# Designing a nanobody against a helix-turn-helix regulator

The target is a helix-turn-helix transcriptional regulator from Actinomycetes: MRLSQTETWLPQPDLARVDVGTVLQALSDPVRLRIVRLLDATGEGSCTTLDVPVKHSTVSHHLRTLRESGVLATRLVGNTRLSRLRKDELERRFPGLLTSVLAATPPVATPEPA

The starting binder is a nanobody, numbered sequentially along its chain: QVQLVESGGGLVQAGDSLRLSCAASGRTDSVLAFAWFRQAPGKEREFVAAIFWNGDRSYYADSVRGRFTISKDNAKNTVNLRMNSLKSEDTAIYYCAASTSVTISKISKPEEYDYWGQGTQVTVSS

Modelled complex:
Amino acid sequence: MRLSQTETWLPQPDLARVDVGTVLQALSDPVRLRIVRLLDATGEGSCTTLDVPVKHSTVSHHLRTLRESGVLATRLVGNTRLSRLRKDELERRFPGLLTSVLAATPPVATPEPA
Amino acid sequence: QVQLVESGGGLVQAGDSLRLSCAASGRTDSVLAFAWFRQAPGKEREFVAAIFWNGDRSYYADSVRGRFTISKDNAKNTVNLRMNSLKSEDTAIYYCAASTSVTISKISKPEEYDYWGQGTQVTVSS
């Protein structure tokens, strides 16, 4: 497979330069916490695939806030922005932080039956 | 375009195990989830299991929970379905499917899957 050479990533901070307070502030919103929980479950998501009870434009704003704080990275695939948690990097920079936040958030919704 | 090719089907006895594989190729970099569906003669296609490609969660139909395990091999671009304790009612054509847009709430809905394999037959004799 050779298509990965066309990936473009949106700007994101170097986590070595990010204070824990910046991450905590980004995670202080209930919708952003749900987004993080959903991304942990799905691996990746976009403003159209994340099941949150807000408009797509609001989801896009929250995704940008999380990206600019260092919590997630976003790649461009065609016309779609796919976001994922910077999970391993966050664990190296702030051991135990993301795990503890996820343990304190409500479970994501159960899939609908077929 | 994503191409999916299933393998591993066959004829087995009730109580046996079987492992299906789904090889994915083409432009797989935007696929969010893979799933297995099955269709018995005269019945509608039904959900079996799904996995988010970059996530850590698997989802199962109630009829197979505890007996079937979906797994992935990101290096080989394959999705596998290990089927234990097979029953005659598991007899069906098993299809691999992939989606670039499915959500958790819709993970079991066949209309949410953009790409489908040709299927592999599993027959469980009593």

All structures and outcomes here come from computed predictions, not from measurements.

## CDR3 and the target's C-terminal tail

Trial 1. If we introduce I104→W, should we expect the binder to improve?

Result: No, expect a large decline. The binder's I104, in CDR3, rests against target T42 and P111. With tryptophan, the nanobody cannot be placed reliably on the target, perhaps because the double ring is too bulky. The starting sequence remains the working design.

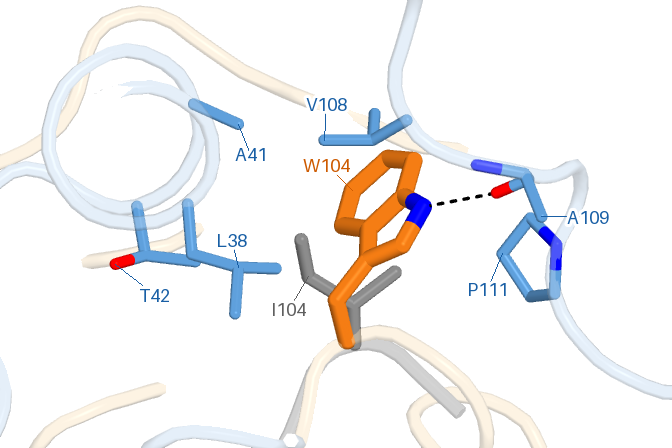
I104→W near target T42, V108 and P111, with the old side chain gray, the new one orange and target residues blue. Throughout, dashed lines are the polar contacts of just the one model drawn; the text goes by what most predictions agree on, which may be fewer bonds.

Trial 2. Is binding gained or reduced with S105→R?

Result: Gained, by a large predicted margin. Serine hydrogen-bonds to target D51. Arginine makes that a salt bridge, keeps the backbone hydrogen bond with target E112 and also lies against that residue. A long, positive side chain seems well matched to these acidic neighbours. The mutation enters the working design.

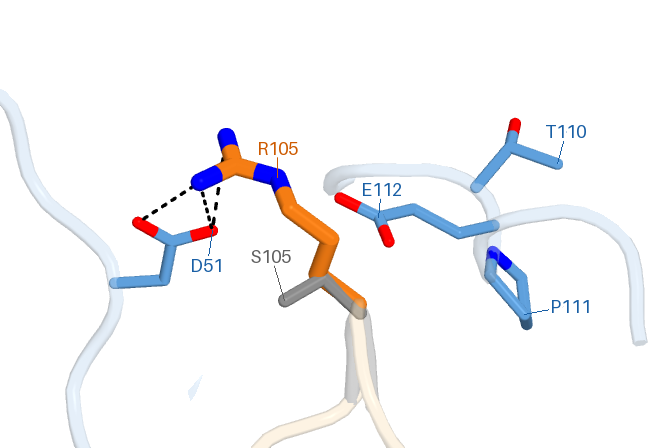
S105→R with target D51, T110, P111 and E112.

## CDR1, CDR2 and the surface around target A41 to E44

Trial 3. What would you expect if R57→W were applied to the binder?

Result: Expect stronger binding. In CDR2, arginine touches target A41 but sits near the target's similarly charged R37. Tryptophan removes that pairing, nestles against target A41, V108 and P111, and forms a backbone hydrogen bond with A41, as binder D56 now does too. An aromatic ring probably suits this nonpolar patch better. W57 is carried forward.

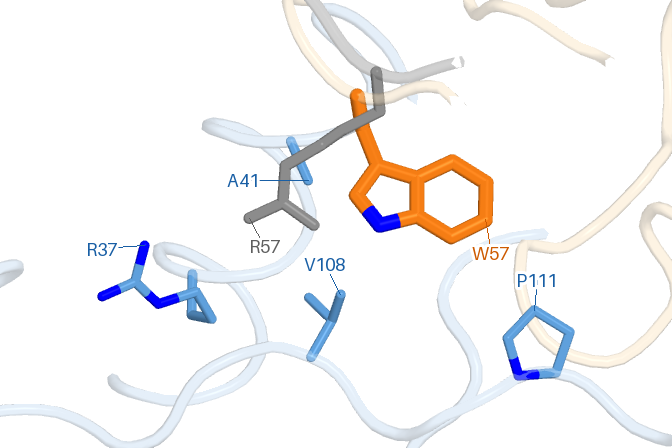
R57→W with target R37, A41, V108 and P111.

Trial 4. Is G26→P + D29→Y + L32→I affinity-enhancing, affinity-reducing or affinity-neutral?

Result: Strongly affinity-reducing, as modelled. In the working design's CDR1, G26 grazes target R2, the D29 backbone hydrogen-bonds to target R75, and L32 leans on target E44 and T49. The variant has no dependable bound structure, so contacts cannot show which mutation is responsible. None is kept.

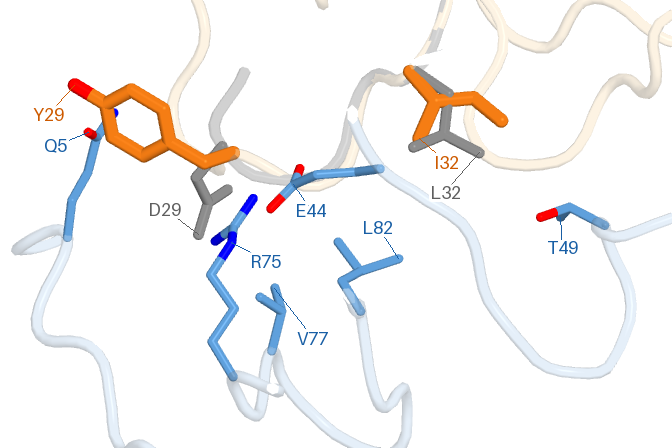
D29→Y + L32→I, laid onto the earlier design's pose, near target E44, T49 and R75.

Trial 5. Should we expect R27→I + N54→R + E112→Q to improve the binder?

Result: Yes, improvement is expected. Binder position 54 stays against target G43 and trades a hydrogen bond to target E44 for a salt bridge, though it now approaches the target's positive R75 and R84. Binder I27 and Q112 make no lasting target contact. R54 is the likeliest contributor, but this trial does not isolate it. All three join the working design.

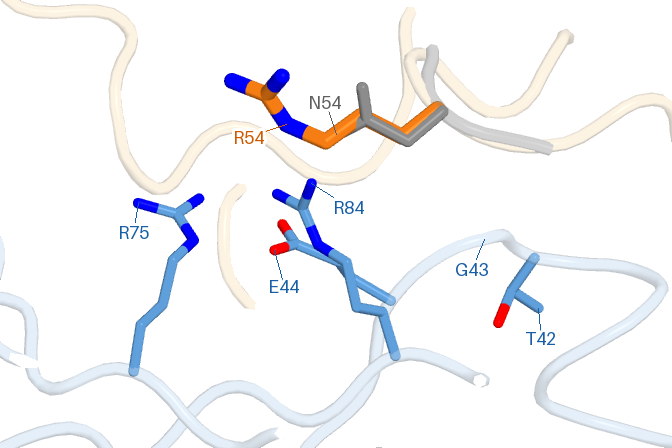
N54→R with target G43, E44, R75 and R84.

Trial 6. Does F52→Y + R54→G + T103→Y gain or reduce binding?

Result: Predicted binding is reduced. Glycine gives up the salt bridge to target E44 and only skims the surface. Binder position 52 still meets target T42, while Y103 touches target D51 as well as T49. The lost bridge is a plausible cause, though the three effects cannot be separated. The set is dropped.

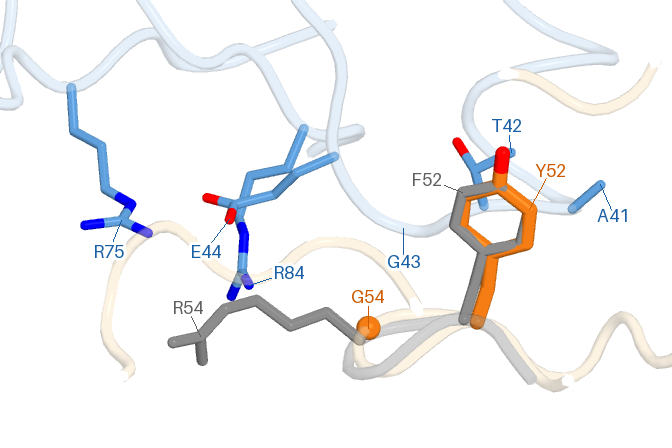
R54→G + F52→Y near target T42, G43 and E44.

## Where CDR2 and CDR3 share the target's surface

Trial 7. What should we expect from Y59→R?

Result: Expect weaker binding. Tyrosine lies against target P111, a common pairing of aromatic ring and proline, whereas arginine finds no stable partner. Binder R105 also loses its hold on target E112, suggesting that the ring helps position the target's tail. Y59 stays.

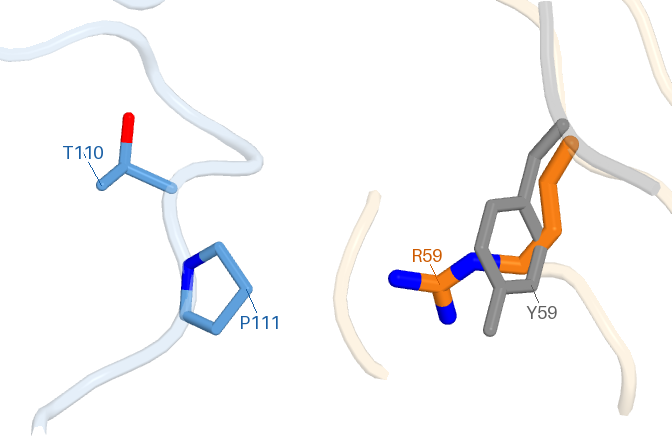
Y59→R beside target T110 and P111.

Trial 8. How would you categorise W57→R + R105→T + K109→E: affinity-enhancing, reducing or neutral?

Result: Predicted to be strongly affinity-reducing. R57 touches target A41 but misses V108 and P111. T105 offers a hydrogen bond to target D51, where arginine forms salt bridges with both D51 and E112. E109 loses lysine's hydrogen bond to the target's P113 backbone. These losses probably add up, and the working design stands.

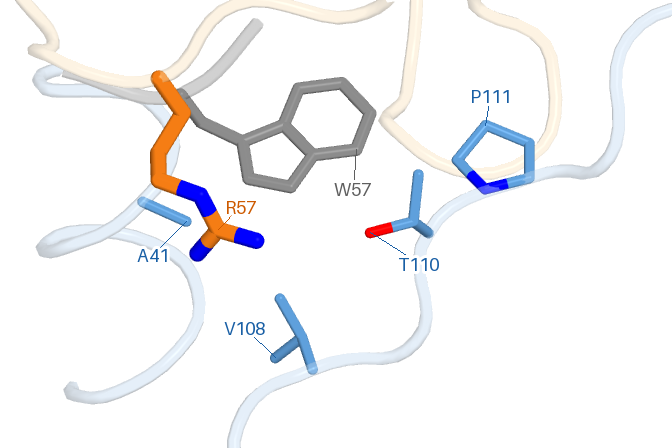
W57→R with target A41, V108, T110 and P111.

Trial 9. If we introduce R54→T, should the binder improve?

Result: No, expect a large decline. Threonine only brushes target T42, G43 and E44, and the salt bridge to E44 disappears. This single mutation suggests that arginine's reach and charge are valuable despite the positive target residues nearby. R54 stays.

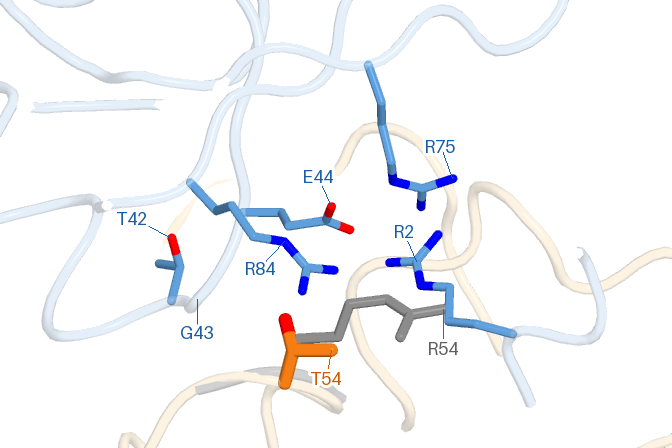
R54→T near target T42, G43 and E44.

Trial 10. Is binding gained or reduced with W57→K?

Result: Reduced, in the prediction. Lysine still touches target A41 but loses the backbone hydrogen bond there and the contacts with target V108 and P111. Like arginine, it appears to be a poor substitute for a broad nonpolar ring. W57 is retained.

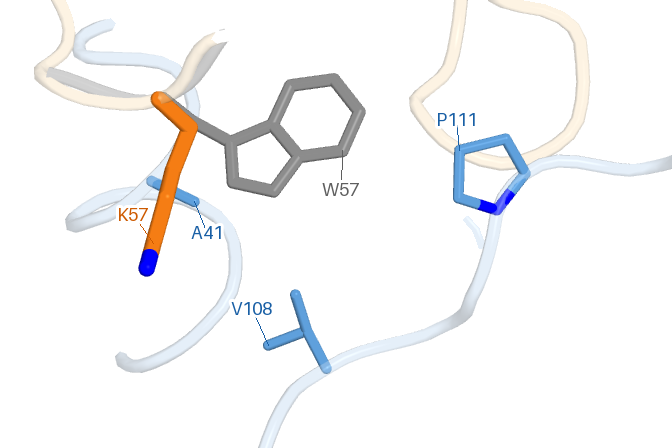
W57→K with target A41, V108 and P111.

Trial 11. What would you expect if the binder carried S108→D?

Result: Expect weaker binding. Serine hydrogen-bonds to the backbone of target E112 and touches A114; aspartate sits against target P111 instead. Binder R105 also loses its backbone bond to target E112. Aspartate's charged side chain cannot donate a hydrogen bond as serine's does, which may loosen the tail. S108 stays.

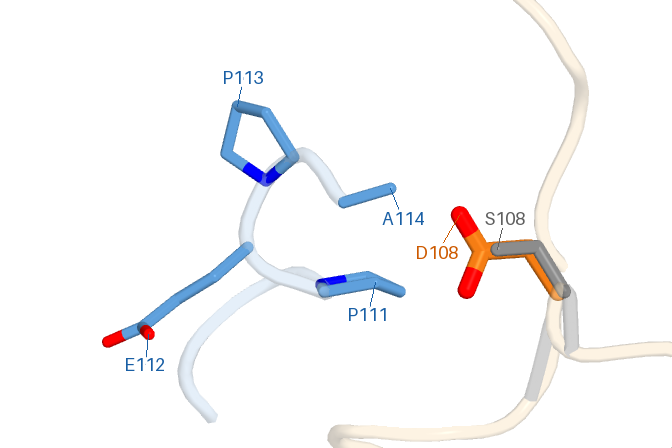
S108→D along target P111, E112, P113 and A114.

## The patch by target V108 and the CDR1 edge

Trial 12. Is S30→D + I104→F + K106→R affinity-enhancing, reducing or neutral?

Result: Strongly affinity-reducing, as computed. Contacts are gained: D30 settles against target V77, F104 adds target L38 and P111, and R106 forms a salt bridge with target E112. However, binder R105 loses its bridge to target D51, and W57 loses target V108. The larger ring may displace its neighbours, though no single mutation can be blamed. None is kept.

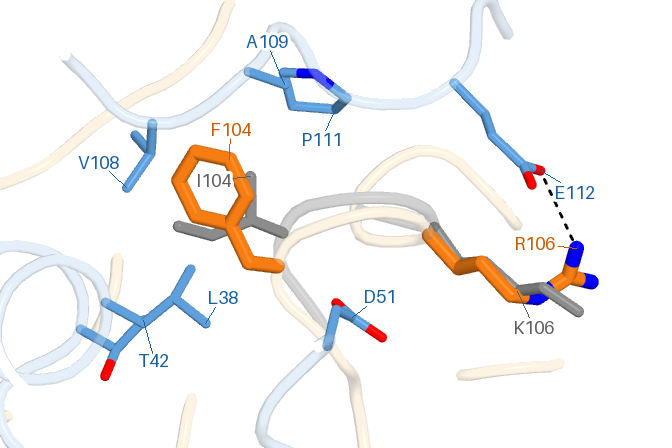
I104→F + K106→R near target L38, D51, V108 and E112.

Trial 13. Should we expect an improvement from L32→Q?

Result: No, expect no meaningful change. Leucine's contacts with target E44 and T49 give way to a hydrogen bond with E44, apparently an even trade. The working design keeps L32.

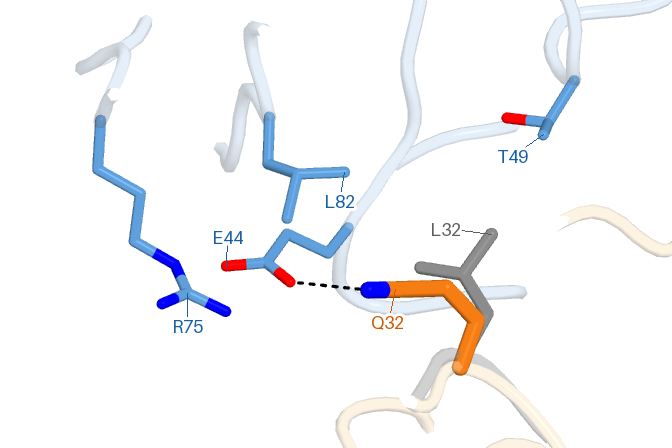
L32→Q with target E44, T49, R75 and L82.

Trial 14. Is binding gained or reduced with W57→M + I104→Y + S108→D?

Result: Greatly reduced, by prediction. M57 keeps target A41 and V108 but loses P111, Y104 exchanges target T42 for L38, and D108 has no consistent partner. Binder R105 also lets go of target E112. S108→D is already unfavourable alone, and the other mutations probably add to the cost. All are discarded.

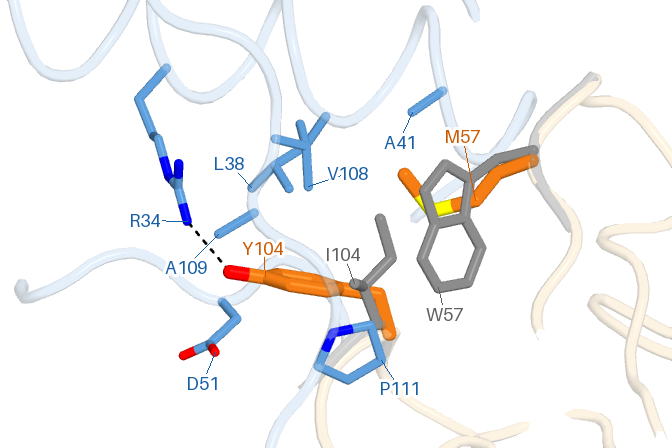
I104→Y + W57→M near target L38, A41, V108 and P111.

Trial 15. What should we expect from L32→V?

Result: Expect weaker binding. Valine loses leucine's contacts with target E44 and T49, and a new salt bridge from binder D29 to target R75 does not make up the difference. Since glutamine is tolerated, reach may matter more here than hydrophobicity. L32 stays.

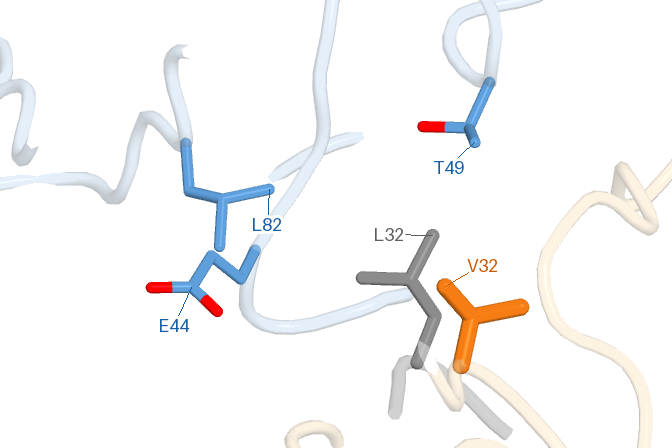
L32→V with target E44, T49 and L82.

Trial 16. Would you call I104→V affinity-enhancing, reducing or neutral?

Result: Affinity-neutral, as modelled. Valine keeps the contact with target V108 and gives up T42. A compact, branched hydrophobic side chain seems sufficient, but the working design retains I104.

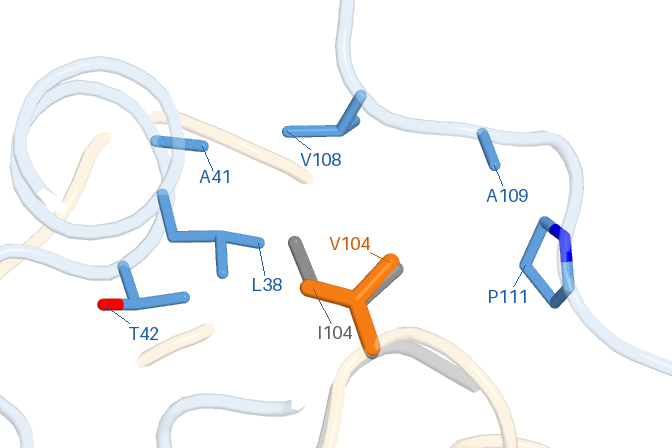
I104→V near target L38, T42 and V108.

Trial 17. If we introduce I104→R, should we expect a better binder?

Result: No, expect a large decline. Arginine still touches target V108, and it adds a salt bridge to target D51 and a hydrogen bond to the A109 backbone. However, it leaves target T42 and approaches the target's positive R34. Repulsion may contribute, but bulk is the feature it shares with the aromatic replacements. I104 stays.

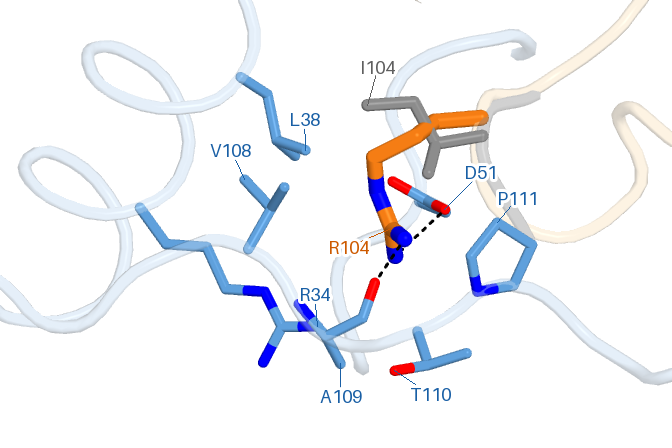
I104→R with target R34, D51, V108 and A109.

## The whole interface

The best design is the one reached in trial 5. It carries R27→I + N54→R + R57→W + S105→R + E112→Q, has a confidently modelled interface and is predicted to be far better than the start.

Its sequence is: QVQLVESGGGLVQAGDSLRLSCAASGITDSVLAFAWFRQAPGKEREFVAAIFWRGDWSYYADSVRGRFTISKDNAKNTVNLRMNSLKSEDTAIYYCAASTSVTIRKISKPEQYDYWGQGTQVTVSS

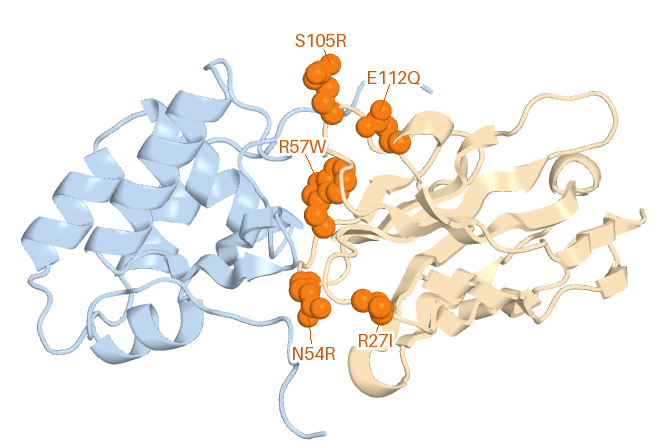
The final complex, with the target pale blue, the binder pale orange and side chains that differ from the start as orange spheres.

The predictions favour long, positive side chains facing the target's acidic residues: binder R105 for target D51 and E112, and binder R54 for target E44. They favour aromatic rings on the nonpolar surface, with binder W57 covering target A41, V108 and P111, and binder Y59 against that same proline.

Binder position 104 does best with a compact hydrophobic residue, isoleucine or valine. Binder position 108 prefers serine, which hydrogen-bonds to the backbone of the target's tail, and position 32 seems to need the reach of leucine or glutamine to meet target E44.

On the binder, the predictions argue against bulk at 104, positive charge at 57 or 59, short side chains at 32 or 54, and aspartate at 108. Extra contacts alone are a poor guide, so check what a mutation costs its neighbours, especially R105.